A phenylalanine on a strand of ribonuclease H from Steinernema glaseri stands out in this binding site, among cysteines, an aspartate and a run of basic residues.

The target sequence is: MLRRRRCSHCGTEVRSAVVYTDGACINNGRNAYAGFGVFWGDDHRNNVSEPFSNGPATKTRAALEAVRHAIKQGVDKDLDCMTIRSDMQYLVNAHTEYVKKWRKNGWKTSRGKLVADGDLHQAIEDLRKNFFVRFEHVPADENGMADQLATQGAEEARGH

The starting design, an 83-residue minibinder, is: QILRLEEGFSPEEIAELFRMALEIKLFLREEAEKNPALRAAFQAGRRVWAGIANSGEIDEADLAELAKHPEFPIIRRFVERVQ

In silico complex, binder last:
């Protein structure tokens, strides 16, 4: 969802969007297929449903890829900021709180090990160097459209 | 070098710097379309805005790039406030 506001000092519109993201994984023990979804709105041309192929197929990696993809869309559309909604509390906590510590300690957990999925976490934070992103948690029952898009992407990965 | 705003500014001052950086970014977006010589300033303004907004930090190299443009009062006031 795009929002328009005018800067009170220069009159220029602030371009913003609120999007929903999710990852999905279909797993039978030996084969895992993942997909990701970005929901901009009903029948919105910017909606994304894609197979996930960036490393091990997990729900967490697919959800992070959805966020990375959404931020890239915002950058490419020259938005001023974006709010990303996720039903994964860990993802929201990571990018609103844990990254501050991770950047200082070399991307390590409190136990001294490298942060799981740190490659995708770092990719997200690299994009944020040029773009303001807010993260908001939403309940899973409010994230159904992004989940549907992610599940469709995972089914596509499995069918091919 | 990274300037961490919480180390030198109150929350109220940081909110004002946030607002000023947004204004600069929006101003330079329009000006850089008219004058390609301002593209580096626009990119620096983008990074300053994002740094304040996401983490409360300013890269001093980006601040230095903005400081090359004291002809724009909104930029001059911002740079003076931070430095």
């Amino acid at each position: 969802m795009l929002r328009r506001r005018r800067c009170s000092h220069c009159g220029t519109e602030v371009r913003s969007a609120v999007v929903y993201t999710d990852g999905a994984c279909i797993n039978n023990g030996r084969n895992a297929y993942a997909g990701f979804g970005v929901f901009w709105g009903d029948d919105h041309r910017n909606n994304v449903s894609e197979p996930f192929s960036n490393g091990p197929a997990t729900k967490t990696r697919a959800a992070l890829e959805a966020v990375r993809h959404a931020i890239k869309q915002g950058v490419d559309k020259d938005l001023d900021c974006m709010t990303i909604r996720s039903d994964m509390q860990y993802l929201v906590n990571a990018h609103t709180e844990y990254v501050k510590k991770w950047r200082k300690n070399g991307w390590k957990t409190s136990r001294g090990k490298l942060v799981a999925d740190g490659d995708l976490h770092q990719a997200i934070e690299d994009l944020r160097k040029n773009f303001f992103v807010r993260f908001e948690h939403v309940p899973a029952d409010e994230n159904g459209m992004a989940d549907q898009l992610a599940t469709q992407g995972a089914e596509e990965a499995r069918g091919h | 070098q990274i300037l961490r705003l919480e180390e030198g500014f109150s929350p109220e001052e940081i909110a004002e710097l946030f607002r000023m950086a947004l204004e600069i970014k929006l101003f330079l977006r329009e000006e850089a379309e008219k004058n390609p010589a301002l593209r580096a300033a626009f990119q620096a303004g983008r990074r300053v805005w994002a740094g304040i907004a996401n983490s409360g930090e300013i890269d001093e190299a980006d601040l230095a790039e903005l400081a090359k443009h004291p002809e724009f009062p909104i930029i001059r006031r911002f740079v003076e406030r931070v430095q």

That phenylalanine is the target's F132, and binder helix 2 lies against it. All structures and binding outcomes here are predictions, with no experimental measurements behind them. Each step mutates the best design so far.

Step 1 makes M20→Q in helix 1, where the methionine has no stable target contact. The prediction flags a possible loss of affinity. Glutamine makes no stable contact either, so the contacts do not explain the loss. M20 stays.

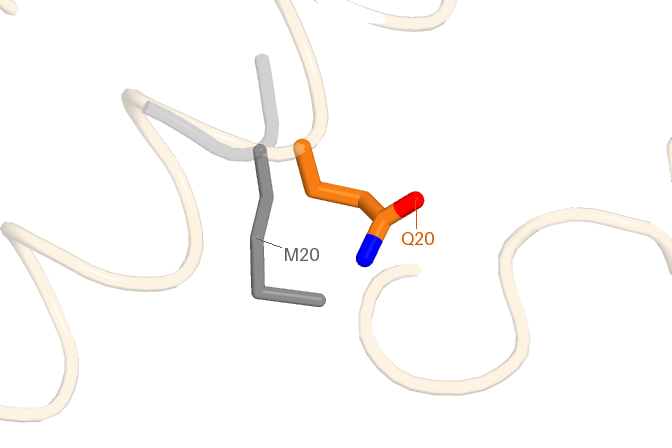
M20→Q, with the old side chain gray and the new one orange; target residues, blue in close-ups, are too distant to appear. The close-ups each come from a single predicted structure, whose polar contacts are dashed; the discussion ignores those that don't recur across predictions.

Step 2 makes L22→V in helix 1, where the leucine grazes target V14. This binder is expected to bind more weakly than the best design so far. Valine rests against target C10 and the binder shifts, gaining interactions with target D78 while its N54 loses hydrogen bonds to target R128 and V133. That may be a poor trade, and L22 is kept.

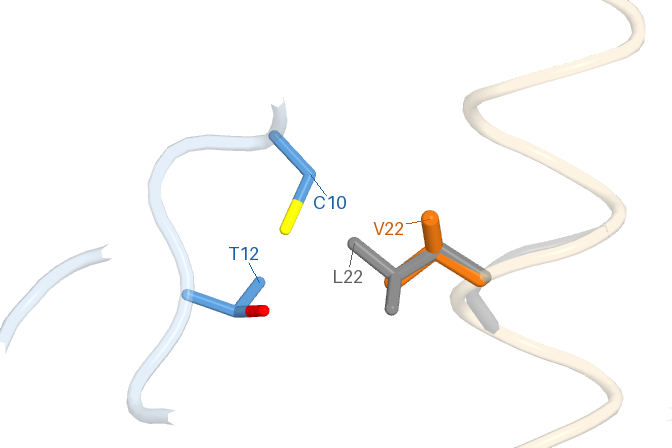
L22→V near target C10 and T12, with the old binder laid onto the new pose.

Step 3 pairs A50→Q with N54→F in helix 2. The alanine sits against target N130 and F131, and the asparagine hydrogen-bonds to the backbone of target R128, F131 and V133. Our model estimates that the pair greatly diminishes binding, and it cannot place the binder reliably. Phenylalanine cannot form those side-chain bonds and glutamine may crowd a tight spot, so either could be responsible.

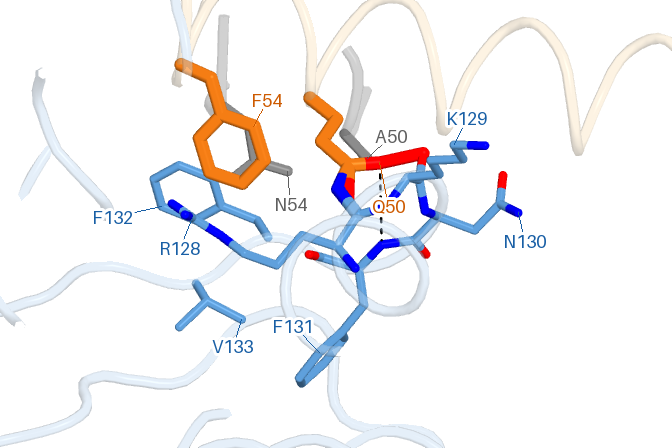
A50→Q and N54→F beside target R128 through V133.

Step 4 makes R39→E, reversing a helix 2 charge that has no lasting target contact. The computed verdict is that it makes little difference. Glutamate also stays clear of the target, which probably explains why, and the mutation is not kept.

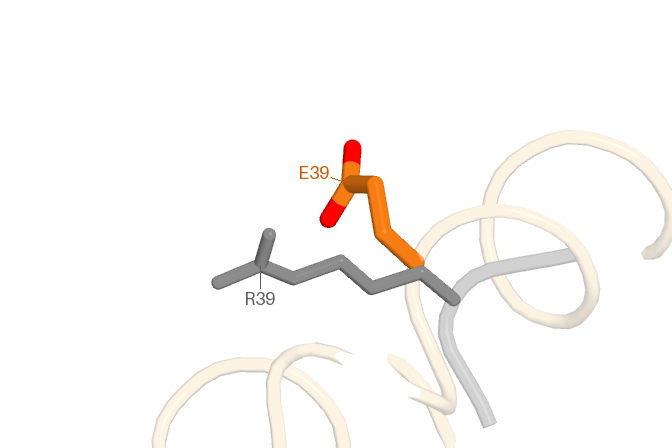
R39→E, with no target residue near enough to draw.

Step 5 combines A50→P and A53→R, replacing alanines that lie against target N130 and F131, and against F132, respectively. This variant is predicted to bind the target far worse. No dependable pose emerges. Proline may disrupt helix 2 and arginine may not fit, but their effects cannot be separated.

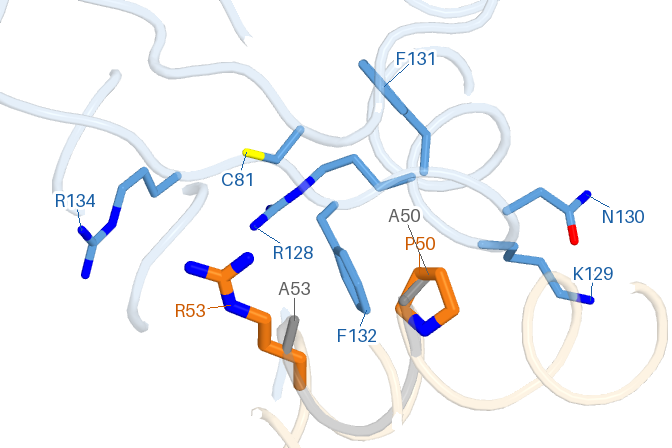
A50→P and A53→R near target C81, N130, F131, F132 and R134.

Step 6 makes R29→G and A53→E. The arginine, in helix 1, forms a salt bridge with target D80 and lies near the like-charged target R15, while the alanine touches target F132. The prediction flags a large affinity loss, with the binder's placement uncertain. A lost salt bridge, a loosened helix or a charge pressed against the aromatic ring could each contribute.

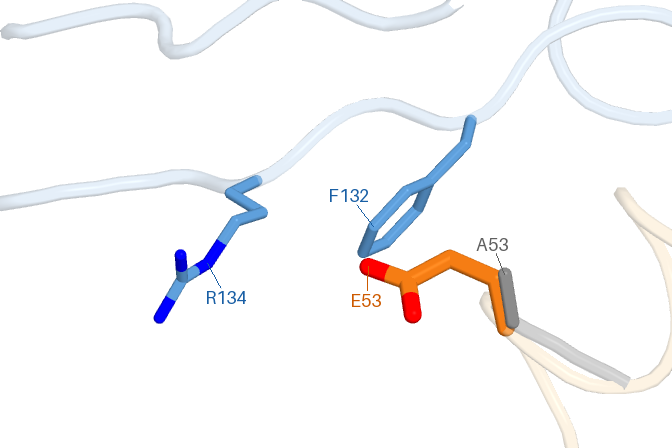
A53→E near target F132 and R134, with the variant laid onto the earlier pose.

Step 7 makes A53→G, removing the methyl group that meets target F132. This binder is expected to bind much more strongly than the best design so far. Glycine only brushes the ring. Although glycine usually costs a helix some stability, the space it frees here may let neighboring residues settle around F132. The mutation is carried forward.

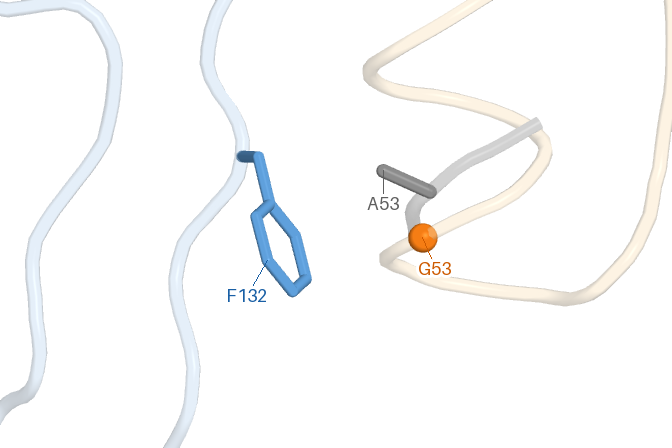
A53→G beside target F132.

Step 8 makes G53→M, putting a long side chain where glycine skims target F132. Our model estimates that this sharply reduces binding. Methionine contacts the ring and binder L22 reaches target C7, but binder F18 loses its own contact with F132. Bulk at position 53 seems to interfere with the surrounding fit, so glycine stays.

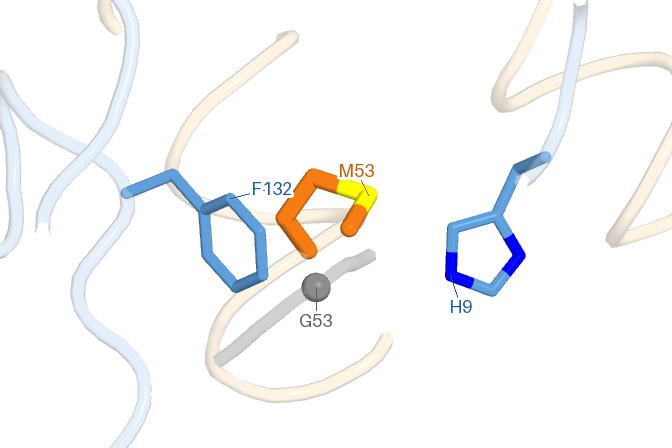
G53→M with target H9 and F132.

Step 9 pairs F18→Q in helix 1 with W49→Y in helix 2. Both old residues touch target F132, and the tryptophan also meets target D80 and C81. The computed verdict is beneficial. Both new residues still touch F132, though tyrosine gives up the other contacts. Smaller, more polar groups may suit this spot near an aspartate, but neither mutation can be credited alone. Both are carried forward.

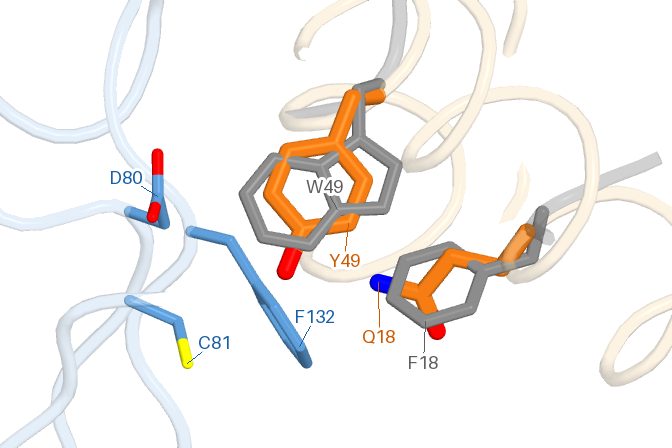
F18→Q and W49→Y with target D80, C81 and F132.

Step 10 tries M20→Q in this new background, where the methionine still lacks a stable target contact. This time the variant is predicted to bind about the same. Glutamine stays off the interface, and a new salt bridge from binder R29 to target D78 brings no evident benefit. M20 is kept. The contrast with step 1 suggests that a mutation's effect can depend on the rest of the design.

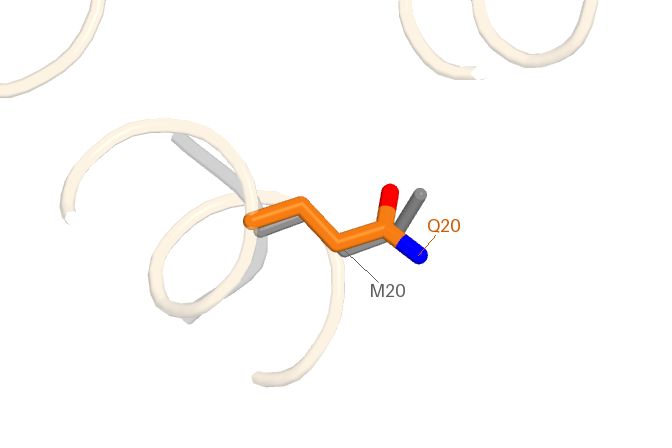
M20→Q, with no target residue within drawing range.

Step 11 reverses two charges, with E33→K in helix 1 and R39→E in helix 2. Neither old residue touches the target consistently. The prediction flags little or no change in affinity. The replacements also make no steady contact, so these charges probably matter little to the interface. Neither is adopted.

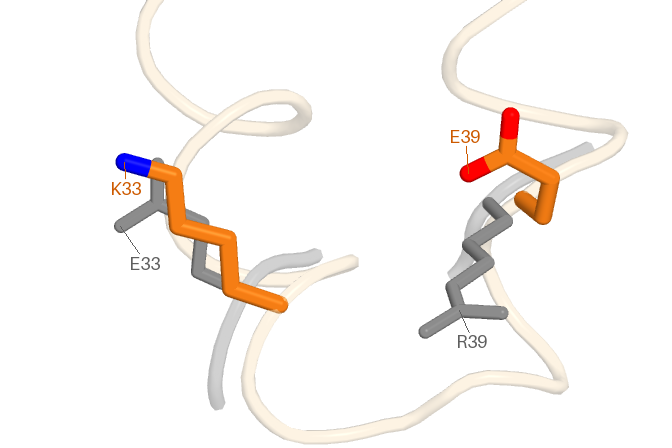
E33→K and R39→E, with no target residue close enough to show.

Step 12 makes S55→N in helix 2, where the serine lightly touches target K100 and R103. This binder is expected to bind about as strongly as the best design so far. Asparagine hydrogen-bonds to target R103, and binder R29 gains a salt bridge with target D78. Such polar contacts may only repay the cost of displacing water. S55 stays.

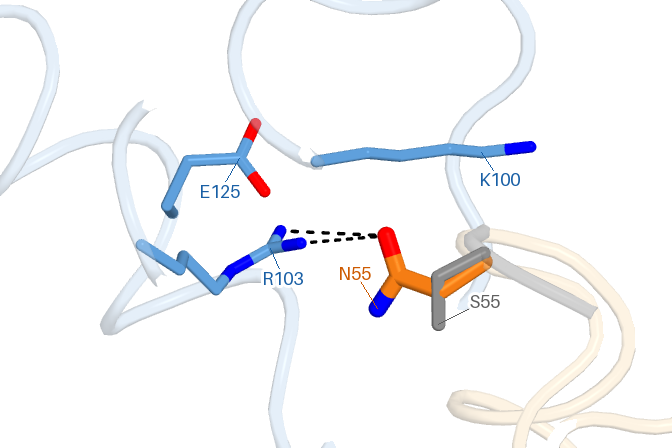
S55→N with target K100, R103 and E125.

Step 13 combines E23→R and Y49→P. The glutamate, in helix 1, lies against target C7 and H9 and hydrogen-bonds to target S8, while the tyrosine meets target F132. Our model estimates a steep drop in binding and finds no trustworthy pose. Proline removes a ring and may distort helix 2, and arginine may not suit the target loop. Either could be enough.

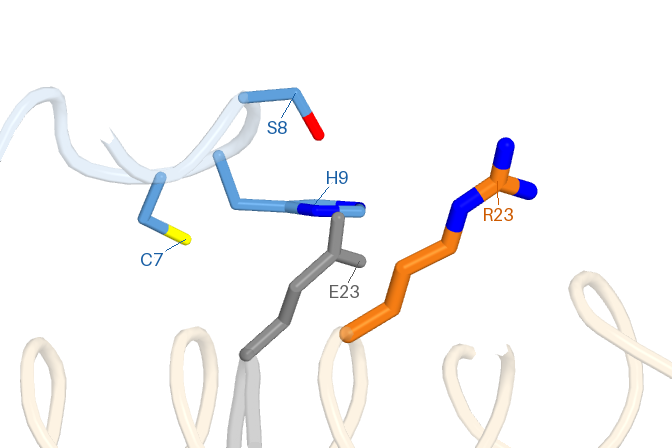
E23→R near target C7, S8 and H9, with the variant laid onto the earlier pose.

Step 14 makes A50→G, removing the methyl group nestled against target N130 and F131. The computed verdict is strongly detrimental. Glycine makes only glancing contact with target R128, K129, F131 and F132. Unlike the methyl at position 53, this one seems to fill useful space, and it may also steady the helix.

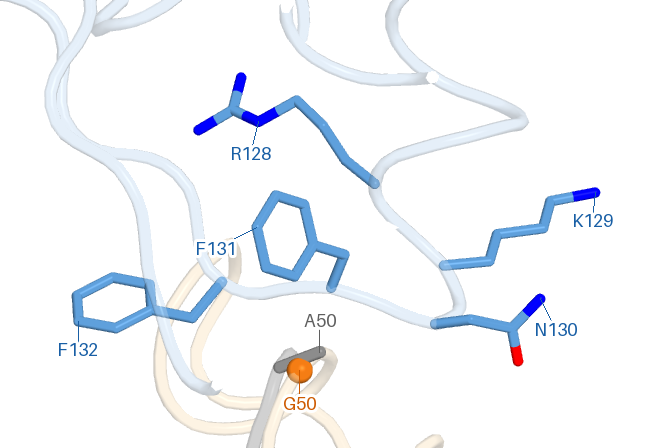
A50→G beside target R128 through F132.

Step 15 makes Y49→K, replacing a ring that leans on target F132. This variant is predicted to bind the target much worse. Lysine hydrogen-bonds to the backbone of target D80 but loses the F132 contact, which suggests that the new bond cannot stand in for aromatic packing.

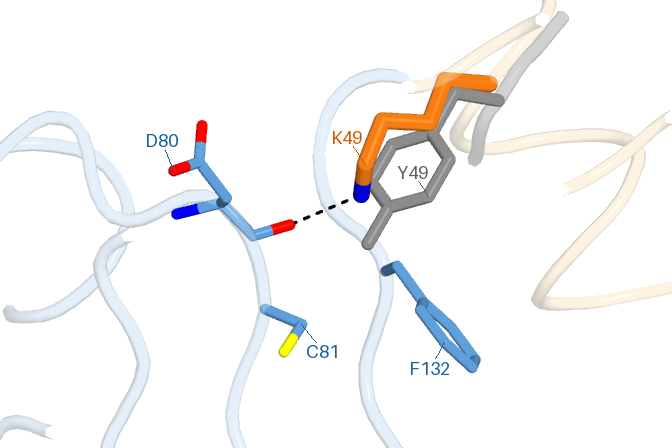
Y49→K with target D80, C81 and F132.

Step 16 makes R47→E in helix 2, where the arginine just reaches target K129 and N130. The prediction flags a large loss of affinity. Glutamate settles against target K129, and the backbone of binder S55 gains a hydrogen bond to target K100. An acid beside a lysine looks favorable, so these contacts leave the result unexplained.

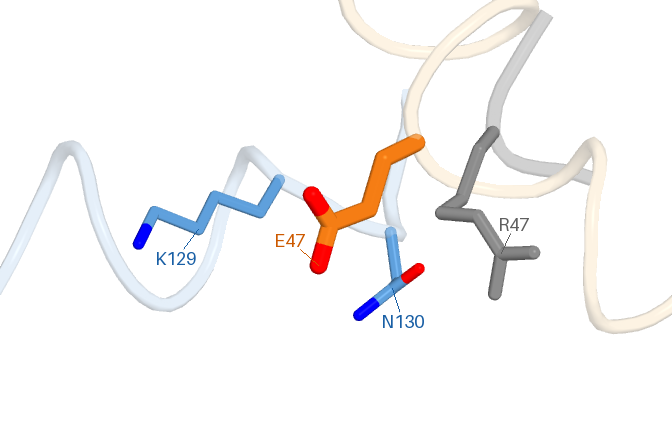
R47→E with target K129 and N130.

Step 17 pairs K25→V with N54→L. The lysine, in helix 1, forms a salt bridge with target D80, and the asparagine bonds to the target backbone around F132. Our model estimates that binding is greatly diminished. Valine scarcely reaches D80, and leucine lies against target R103 and R128 without hydrogen bonds. New contacts from binder L26 and R29 apparently cannot offset the lost polar interactions, though each mutation's share is unknown.

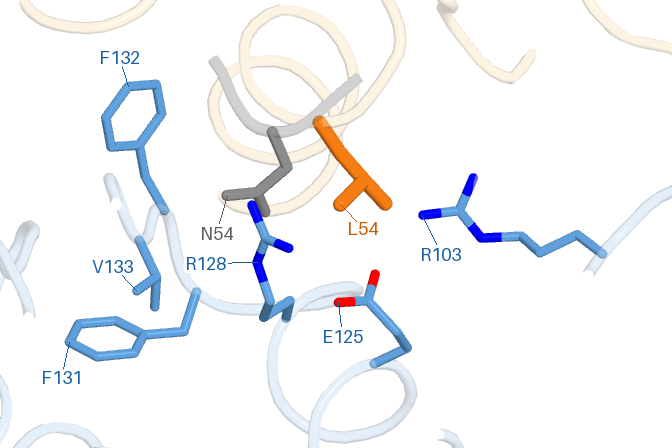
N54→L with target R103, R128, F131, F132 and V133.

Step 18 makes L26→K and R47→G. The leucine, in helix 1, rests on target C7, and the arginine grazes target K129 and N130. The computed verdict is highly detrimental, and no reliable pose is found. A charge at a hydrophobic contact, a more flexible helix 2, or both may be the cause.

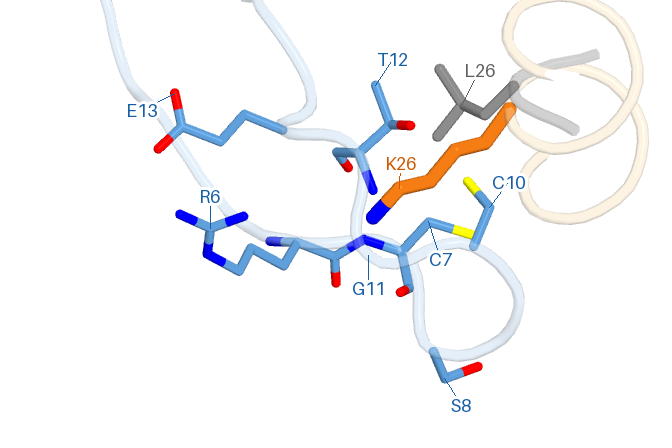
L26→K near target C7, C10 and T12, with the variant laid onto the earlier pose.

The best design overall comes from step 9. It carries F18→Q, W49→Y and A53→G, has a confidently modelled interface, and is predicted to bind far better than the start.

Its sequence is: QILRLEEGFSPEEIAELQRMALEIKLFLREEAEKNPALRAAFQAGRRVYAGIGNSGEIDEADLAELAKHPEFPIIRRFVERVQ

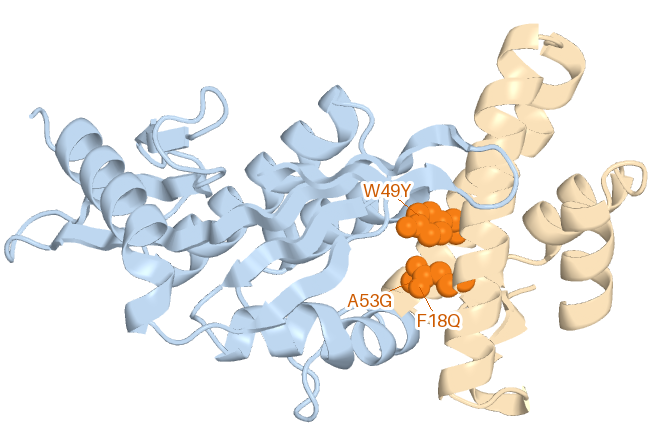
The final complex, with the target pale blue, the binder pale orange and side chains that differ from the start as orange spheres.

The predictions favor a binder that fits closely around target F132. On helix 2, that means glycine at 53 to leave room, alanine at 50 against target N130 and F131, and an aromatic ring at 49, with Y49 and helix 1's Q18 favored as a pair. Binder N54 appears to anchor this patch through hydrogen bonds to the target backbone, although it is never mutated alone. Arginine is much preferred to glutamate at binder position 47.

Along helix 1, the favored design keeps K25 and R29 positive opposite target D80, L26 hydrophobic against target C7, and E23 and E30 hydrogen-bonded to target S8 and T12. Those preferences rest only on modelled contacts and, except for E30, paired mutations. Changes at binder positions 20, 33, 39 and 55 bring no predicted gain. The predictions argue against bulk at 53, glycine at 50, lysine at 49 and valine at 22, and more tentatively against proline in helix 2 or a hydrophobic residue at 54.